Designing a nanobody against nitrogen regulatory protein P-II

The target was nitrogen regulatory protein P-II from Fusobacteriaceae.

Target sequence: MEEYKLLRIICDSSLEDELVGILAGEGIEEYTIFPSLKGSWEKTKKHLDNHVWPGTDSIIFTVLEKNRCEKIIEKFKMKKESMDYYITFKILVTSVDLYLK

Starting nanobody, numbered sequentially along the chain: QVQLVESGGGLVQAGGSLRLSCAVSGRTSGILRTGWFRQAPGKEREFVAGIIAGNGNTYVADSAKGRFTISRDNAKNSVYLQMDSLKPEDTALYYCAAEVLVRRPGSPRYVPENYWGQGTQVTVSS

Predicted structure:
Amino acid sequence: MEEYKLLRIICDSSLEDELVGILAGEGIEEYTIFPSLKGSWEKTKKHLDNHVWPGTDSIIFTVLEKNRCEKIIEKFKMKKESMDYYITFKILVTSVDLYLK
Amino acid sequence: QVQLVESGGGLVQAGGSLRLSCAVSGRTSGILRTGWFRQAPGKEREFVAGIIAGNGNTYVADSAKGRFTISRDNAKNSVYLQMDSLKPEDTALYYCAAEVLVRRPGSPRYVPENYWGQGTQVTVSS
């Protein structure tokens, strides 16, 4: 029985295209994007009270076989470690009990 | 720092069109998004349209959807707002804006800040 993972990436919309590019670089072409979301993930942005721009968050959502998910997580960790700026970029992974394709 | 200079405002009759331009100069690295806001007398400044810097995706406020189009010309470092089918309710001071990553003294990381132009007046007569 194959083990599947649900990958959710919560990010500032300015990162969306680059993160999709990382997925594409690993041959991952199936995903859903929830664009233009309101969110509150960064204390500094919240304290600066800079919610002038509407809908600045995106969620990239996909289901991956476990080994593929581990590979893509390493790529996202490398991206996150290379960043020297503070904007929303969160990665969540959960197990999938049942995937009816 | 980033500098934003608007032009193209003026007086127009209802149903008419105007094209606003915003010249973007100075430090342009770290821009997350650019766009247009407007402020009518006695009202709060409101979002009109924006462009995400990385992917170029555009988005427009519901009040302007189908009538206003935002675009950019990267070679000229300019952002445009094409306003069609103008209504008296569109009368406002229109601001070009950018959200830009900046590093404050003593901060270990860059954080987003807003920058505003001086605004250009649009007046729509009935």

Every structure and outcome here reflects how a prediction model saw the interface, and none was measured in a lab.

Round 1. The double mutation p.Asn57Thr/p.Glu113Phe ranked far worse than the starting nanobody, which remained the working design. In the binder, Asn57 of CDR2 had only grazed target Glu16, and Glu113 of CDR3 had no steady partner. Even so, the variant could not be placed on the target with confidence. Those sparse contacts did not explain the loss, and neither mutation could be blamed alone.

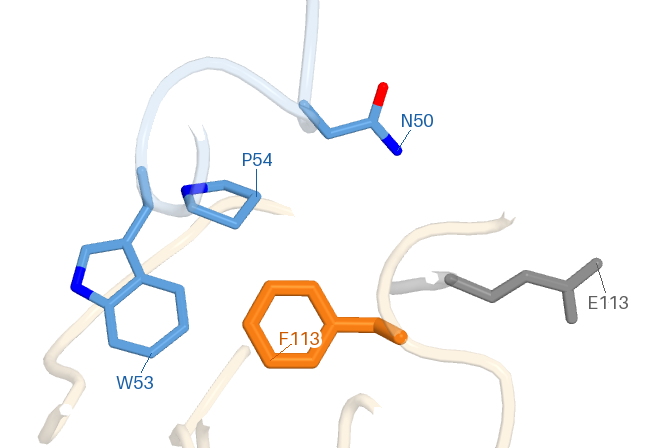
Close-up of p.Glu113Phe, with the old side chain in gray, the new one in orange, and target Asn50, Trp53 and Pro54 in blue. Throughout, dashed lines are the polar contacts of just the one model drawn; a bond that most other predictions lack is treated as absent in the text.

Round 2. In CDR2, p.Ile52Phe came out behind in the prediction and was dropped. Phenylalanine lay against target Ser13 and Ser14 just as isoleucine had, and binder Tyr59 even gained a contact with target Thr56. The contacts gave no clear reason for the setback, though a broad aromatic ring may have fitted these small helical residues less comfortably.

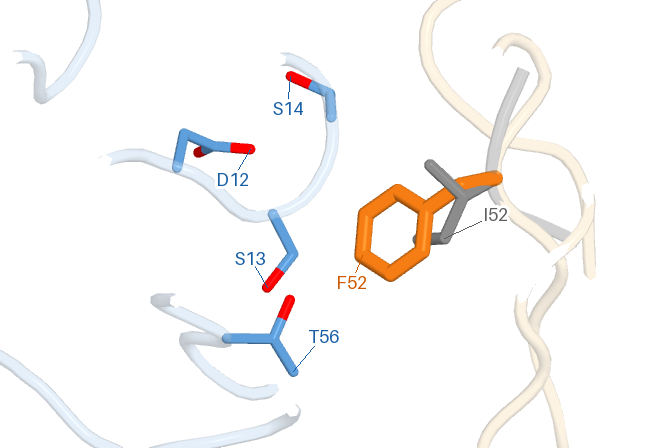
The p.Ile52Phe mutation beside target Asp12, Ser13, Ser14 and Thr56.

Round 3. The CDR1 mutation p.Arg33Pro was expected to hurt badly and was discarded. Binder Arg33 had formed a salt bridge with target Asp12 and rested against Trp53 and Thr56, despite the nearby positive charge of target Lys45. With proline, no reliable binding pose emerged. Proline has neither the charge nor the reach of arginine and also constrains the backbone, any of which could have mattered.

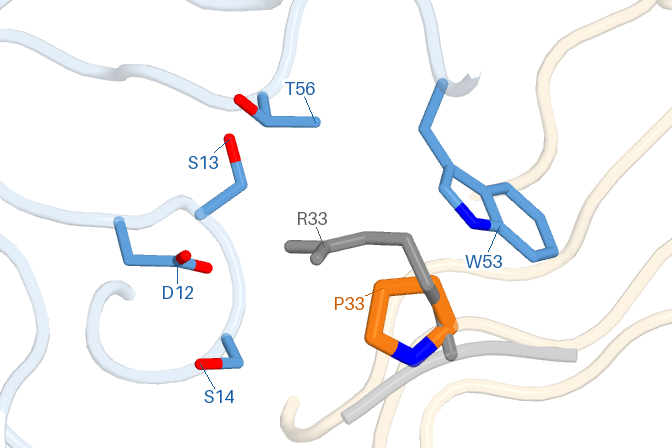
The p.Arg33Pro variant laid onto the earlier design's pose, with target Asp12, Ser13, Ser14, Trp53 and Thr56.

Round 4. With p.Asn114Asp in CDR3, the ranking stayed about level, and the working design kept asparagine. Both side chains made a hydrogen bond to target Trp53. They are nearly the same size and both carry an oxygen that can accept such a bond, which probably explained why the added charge made so little difference.

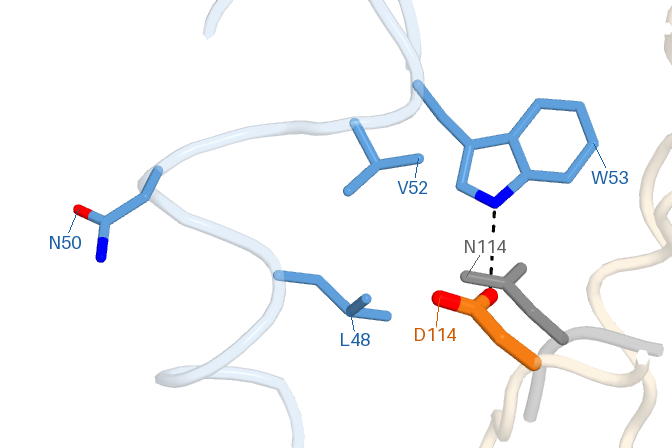
The p.Asn114Asp mutation among target Leu48, Asn50, Val52 and Trp53.

Round 5. At the base of CDR3, p.Ala97Pro ranked about the same and was not adopted. Alanine had sat against target Trp53, and proline did likewise. The position apparently had room for either compact, nonpolar residue, with no evident benefit from the stiffer backbone.

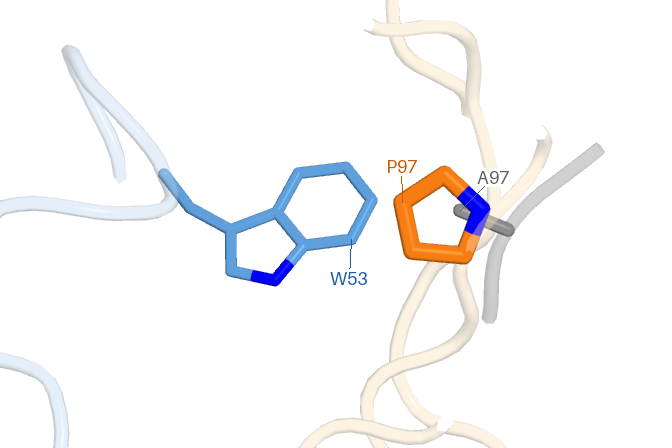
The p.Ala97Pro mutation next to target Trp53.

Round 6. The CDR1 mutation p.Leu32Ile came out ahead in the prediction and entered the working design. Leucine had touched target Ser14 and Ile87. Isoleucine kept only Ser14, while binder Pro112 picked up the contact with Ile87. The two side chains are isomers, so the gain plausibly came from shape: branching closer to the backbone may have changed how the neighbouring loops settled on the target.

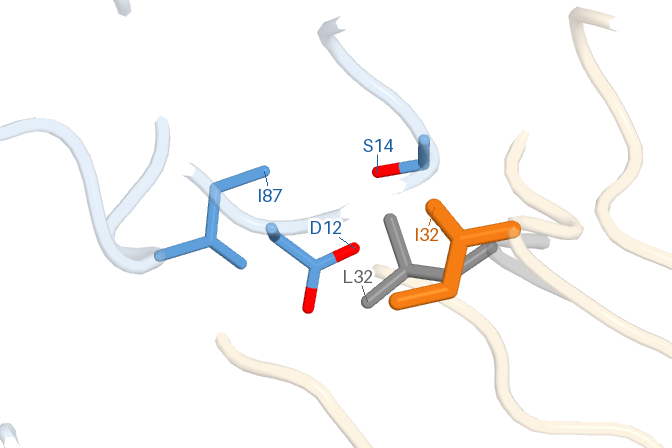
The p.Leu32Ile mutation with target Asp12, Ser14 and Ile87.

Round 7. Back in CDR3, p.Asn114Leu ranked far worse and was set aside. Asparagine had supplied a hydrogen bond to target Trp53, and the leucine variant had no convincing placement. Leucine is roughly similar in size, but its side chain cannot hydrogen bond. Given that aspartate had been tolerated, this suggested that a short polar group was what counted here.

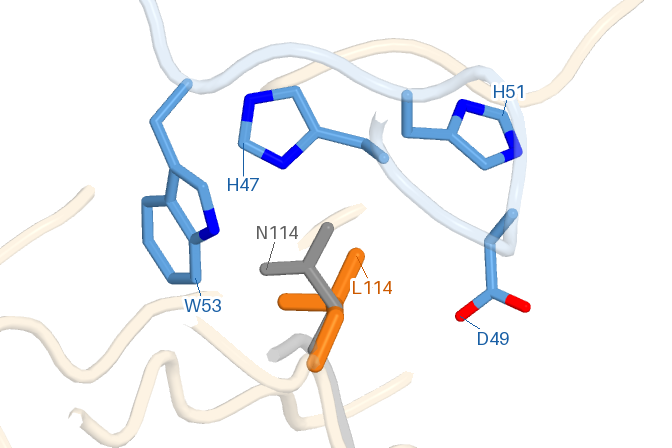
The p.Asn114Leu variant laid onto the earlier design's pose, with target His47, Asp49, His51 and Trp53.

Round 8. The pair p.Gly35Ile/p.Glu99Phe fell far behind the working design and was not kept. Binder Gly35 in CDR1 had lightly brushed target Trp53, and Glu99 in CDR3 had pressed against the same residue. After the change, the model was unsure where the nanobody belonged. Two bulkier side chains may have crowded the space around the tryptophan, but their effects could not be separated.

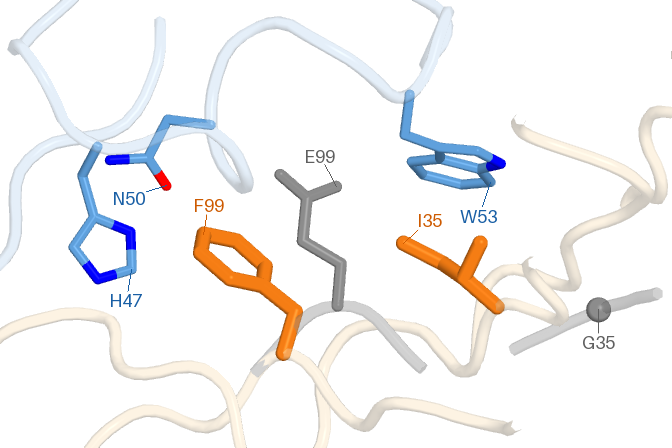
The p.Gly35Ile/p.Glu99Phe mutations with target His47, Asn50 and Trp53.

Round 9. In CDR3, p.Leu101Thr ranked far better and was carried forward. Threonine kept leucine's contact with target Tyr85, and the differences appeared elsewhere. Binder Ile32 gained a contact with target Ile87, while binder Pro112 left target Lys45 and Ile87 for Tyr86. A smaller, more polar side chain may have let both binder loops fit this target loop more closely, although that was only an inference from the shifted contacts.

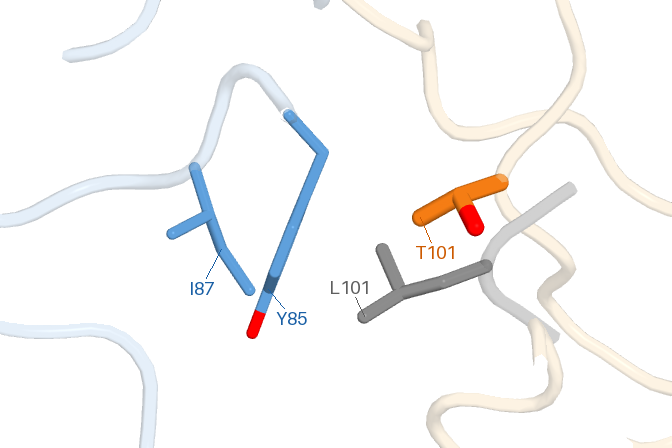
The p.Leu101Thr mutation beside target Tyr85 and Ile87.

Round 10. Two CDR3 mutations, p.Pro108His/p.Pro112Glu, were together expected to hurt greatly, so both prolines stayed. Binder Pro108 had just reached target Tyr86, while Pro112 had lain against it. No dependable complex was predicted for the variant. Removing the prolines may have loosened the loop, or glutamate may have suited the aromatic neighbour poorly, but the paired change left this open.

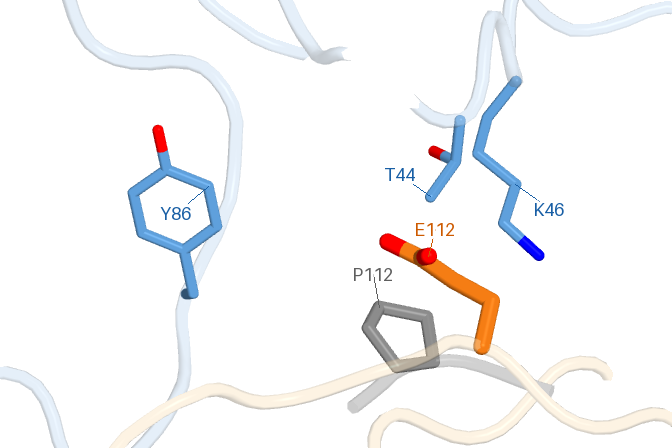
The p.Pro112Glu mutation with target Thr44, Lys46 and Tyr86.

Round 11. The prediction put p.Arg109Ser far behind, and the mutation was dropped. Arg109 in the binder's CDR3 had stretched along target Asp84, Tyr85 and Tyr86, whereas the serine variant could not be positioned with any certainty. Serine was probably too short to cover that stretch of loop. Arginine had made no salt bridge there, a reminder that a long charged side chain can also provide packing surface.

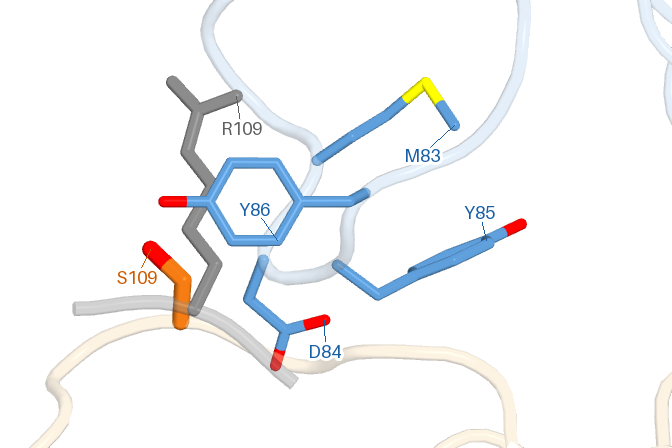
The p.Arg109Ser variant laid onto the earlier design's pose, with target Met83, Asp84, Tyr85 and Tyr86.

Round 12. In CDR2, p.Ile52Leu/p.Tyr59Pro ranked worse and was not retained. Leucine kept target Ser13 but lost Ser14. Binder Tyr59 had by then only skimmed target Trp53 and Pro54, and proline found no lasting contact. Elsewhere, binder Arg33 lost a hydrogen bond to target Ser13, and binder Pro112 gained a contact with target Lys45. A looser fit at the serines could have explained the result, with either mutation or both responsible.

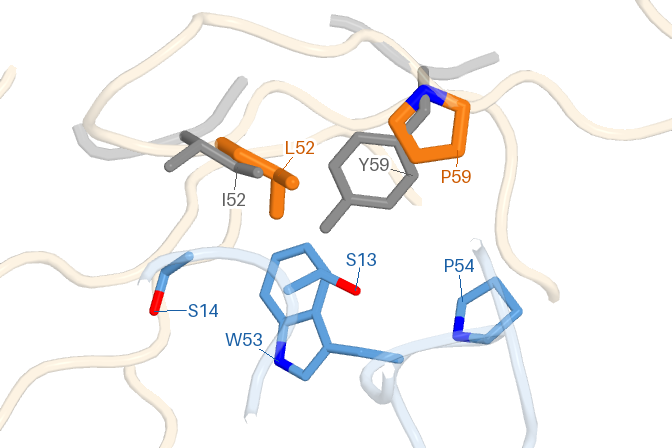
The p.Ile52Leu/p.Tyr59Pro mutations with target Ser13, Ser14, Trp53 and Pro54.

Round 13. The combination p.Tyr59Lys/p.Arg109Lys was expected to help, and both lysines joined the working design. In place of tyrosine's glancing contacts, binder Lys59 made a hydrogen bond to the backbone of target Pro54. Binder Lys109, long and positive like arginine, still covered target Asp84, Tyr85 and Tyr86. The new hydrogen bond was a plausible contributor, but neither mutation was tested alone, so the gain belonged to the pair.

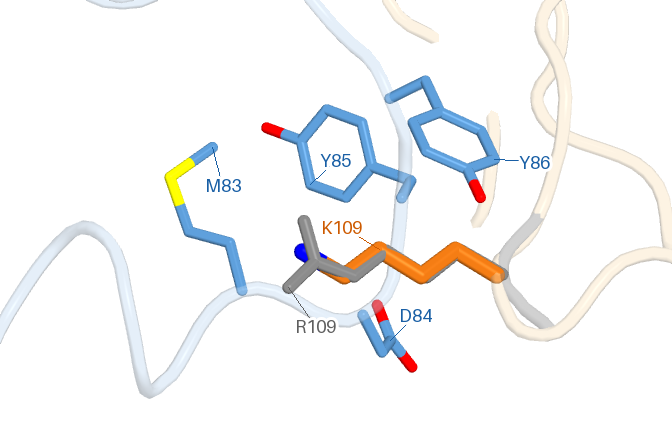
The p.Arg109Lys mutation alongside target Met83, Asp84, Tyr85 and Tyr86.

Round 14. Tried on the updated working design, p.Arg33Pro again ranked far worse and was rejected. Binder Arg33 now had a hydrogen bond to target Ser13 as well as its salt bridge with Asp12 and its packing against Trp53 and Thr56. Proline once more left the pose unresolved, so the gains elsewhere had apparently not made the arginine dispensable.

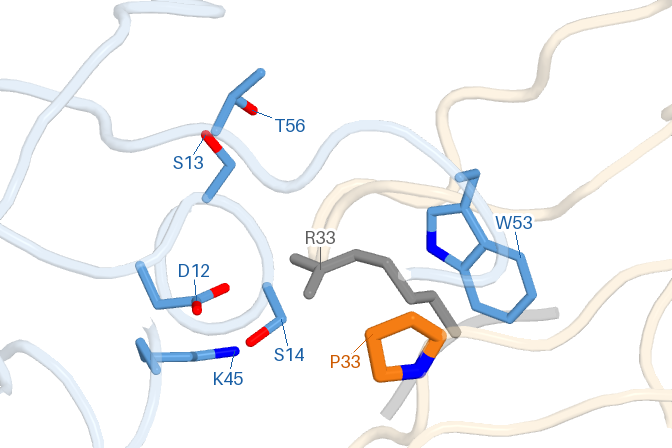
The p.Arg33Pro mutation with target Asp12, Ser13, Ser14, Lys45, Trp53 and Thr56.

Round 15. At the same position, p.Arg33Gly came out far behind in the prediction, and arginine stayed. Glycine removed the side chain that had reached target Asp12, Trp53 and Thr56, and no trustworthy pose remained. Since flexible glycine and rigid proline both fared badly, the loss of arginine's contacts was a likelier cause than proline's stiffness alone.

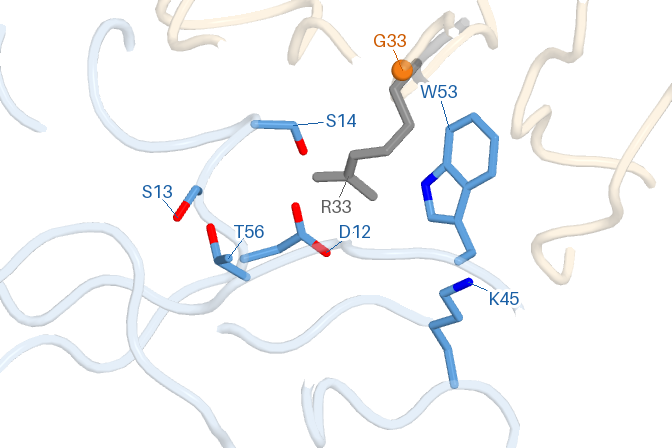
The p.Arg33Gly mutation with target Asp12, Ser13, Ser14, Lys45, Trp53 and Thr56.

Round 16. The CDR3 mutation p.Glu113Gln left the ranking essentially unchanged and was not taken up. Glutamate had made only marginal contact with target Leu48, and glutamine had no consistent partner. The negative charge therefore seemed to matter little at this edge of the interface, though that did not show whether the bulky phenylalanine of round 1 would have been tolerated alone.

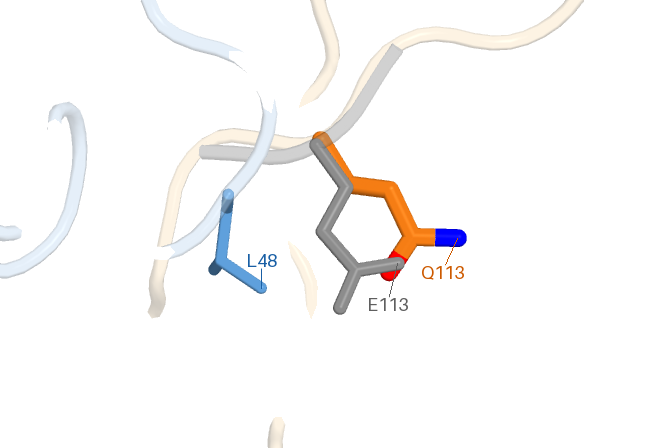
The p.Glu113Gln mutation near target Leu48.

Round 17. Also in CDR3, p.Glu99Val ranked far worse and was discarded. In the working design, binder Glu99 formed a salt bridge with target Lys45 and leaned on Trp53. The valine variant yielded no credible arrangement. Valine is short and uncharged, so it probably could not fill that double role. This fitted round 8, where another nonpolar residue had replaced the glutamate, albeit alongside a second mutation.

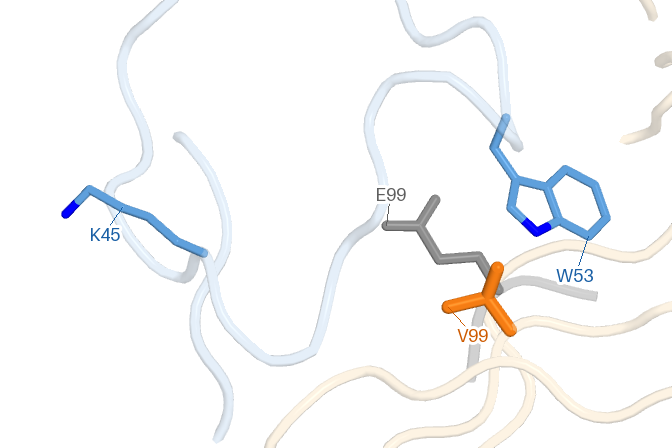
The p.Glu99Val mutation with target Lys45 and Trp53.

The best design overall was the one from round 13, carrying p.Leu32Ile/p.Tyr59Lys/p.Leu101Thr/p.Arg109Lys. It ranked far better than the starting nanobody, and its interface was predicted with confidence.

Final sequence: QVQLVESGGGLVQAGGSLRLSCAVSGRTSGIIRTGWFRQAPGKEREFVAGIIAGNGNTKVADSAKGRFTISRDNAKNSVYLQMDSLKPEDTALYYCAAEVTVRRPGSPKYVPENYWGQGTQVTVSS

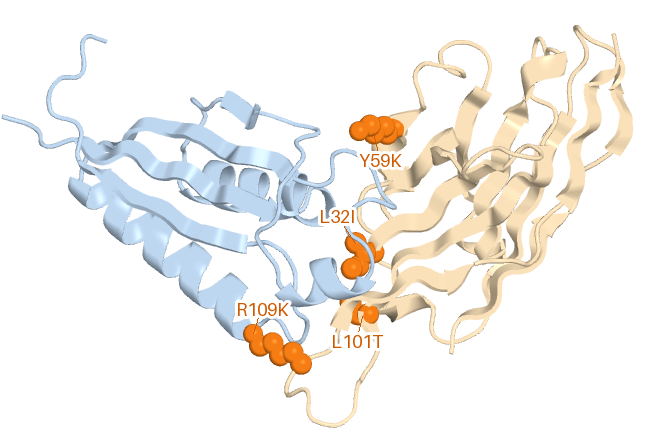
The whole final complex, with the target in pale blue, the binder in pale orange and the side chains that differ from the start as orange spheres.

The predictions favored a binder that surrounded target Trp53 with both nonpolar and polar groups. Binder Phe37, Phe47 and Ala97 lined that site, with Trp116 against neighbouring target Val52, although the framework aromatics were never varied. The polar preferences in the binder were arginine at 33 to pair with target Asp12, glutamate at 99 to pair with target Lys45, and asparagine or aspartate at 114 to hydrogen bond with Trp53.

Along the target loop from Asp84 to Ile87, where binder Tyr110 made backbone hydrogen bonds, the predictions preferred isoleucine over leucine at binder position 32, threonine over leucine at 101, and a long positive side chain at 109. In CDR2, they favored Ile52 against target Ser13 and Ser14, and Lys59, tested only together with Lys109, reaching the backbone of target Pro54.

The binder changes to avoid, by these predictions, were stripping back the long side chains at 33 or 109, making 99 or 114 nonpolar, and putting phenylalanine at 52. Paired mutations also counselled against adding bulk at both 35 and 99, replacing the prolines at 108 and 112 together, or combining Thr57 with Phe113 or Leu52 with Pro59.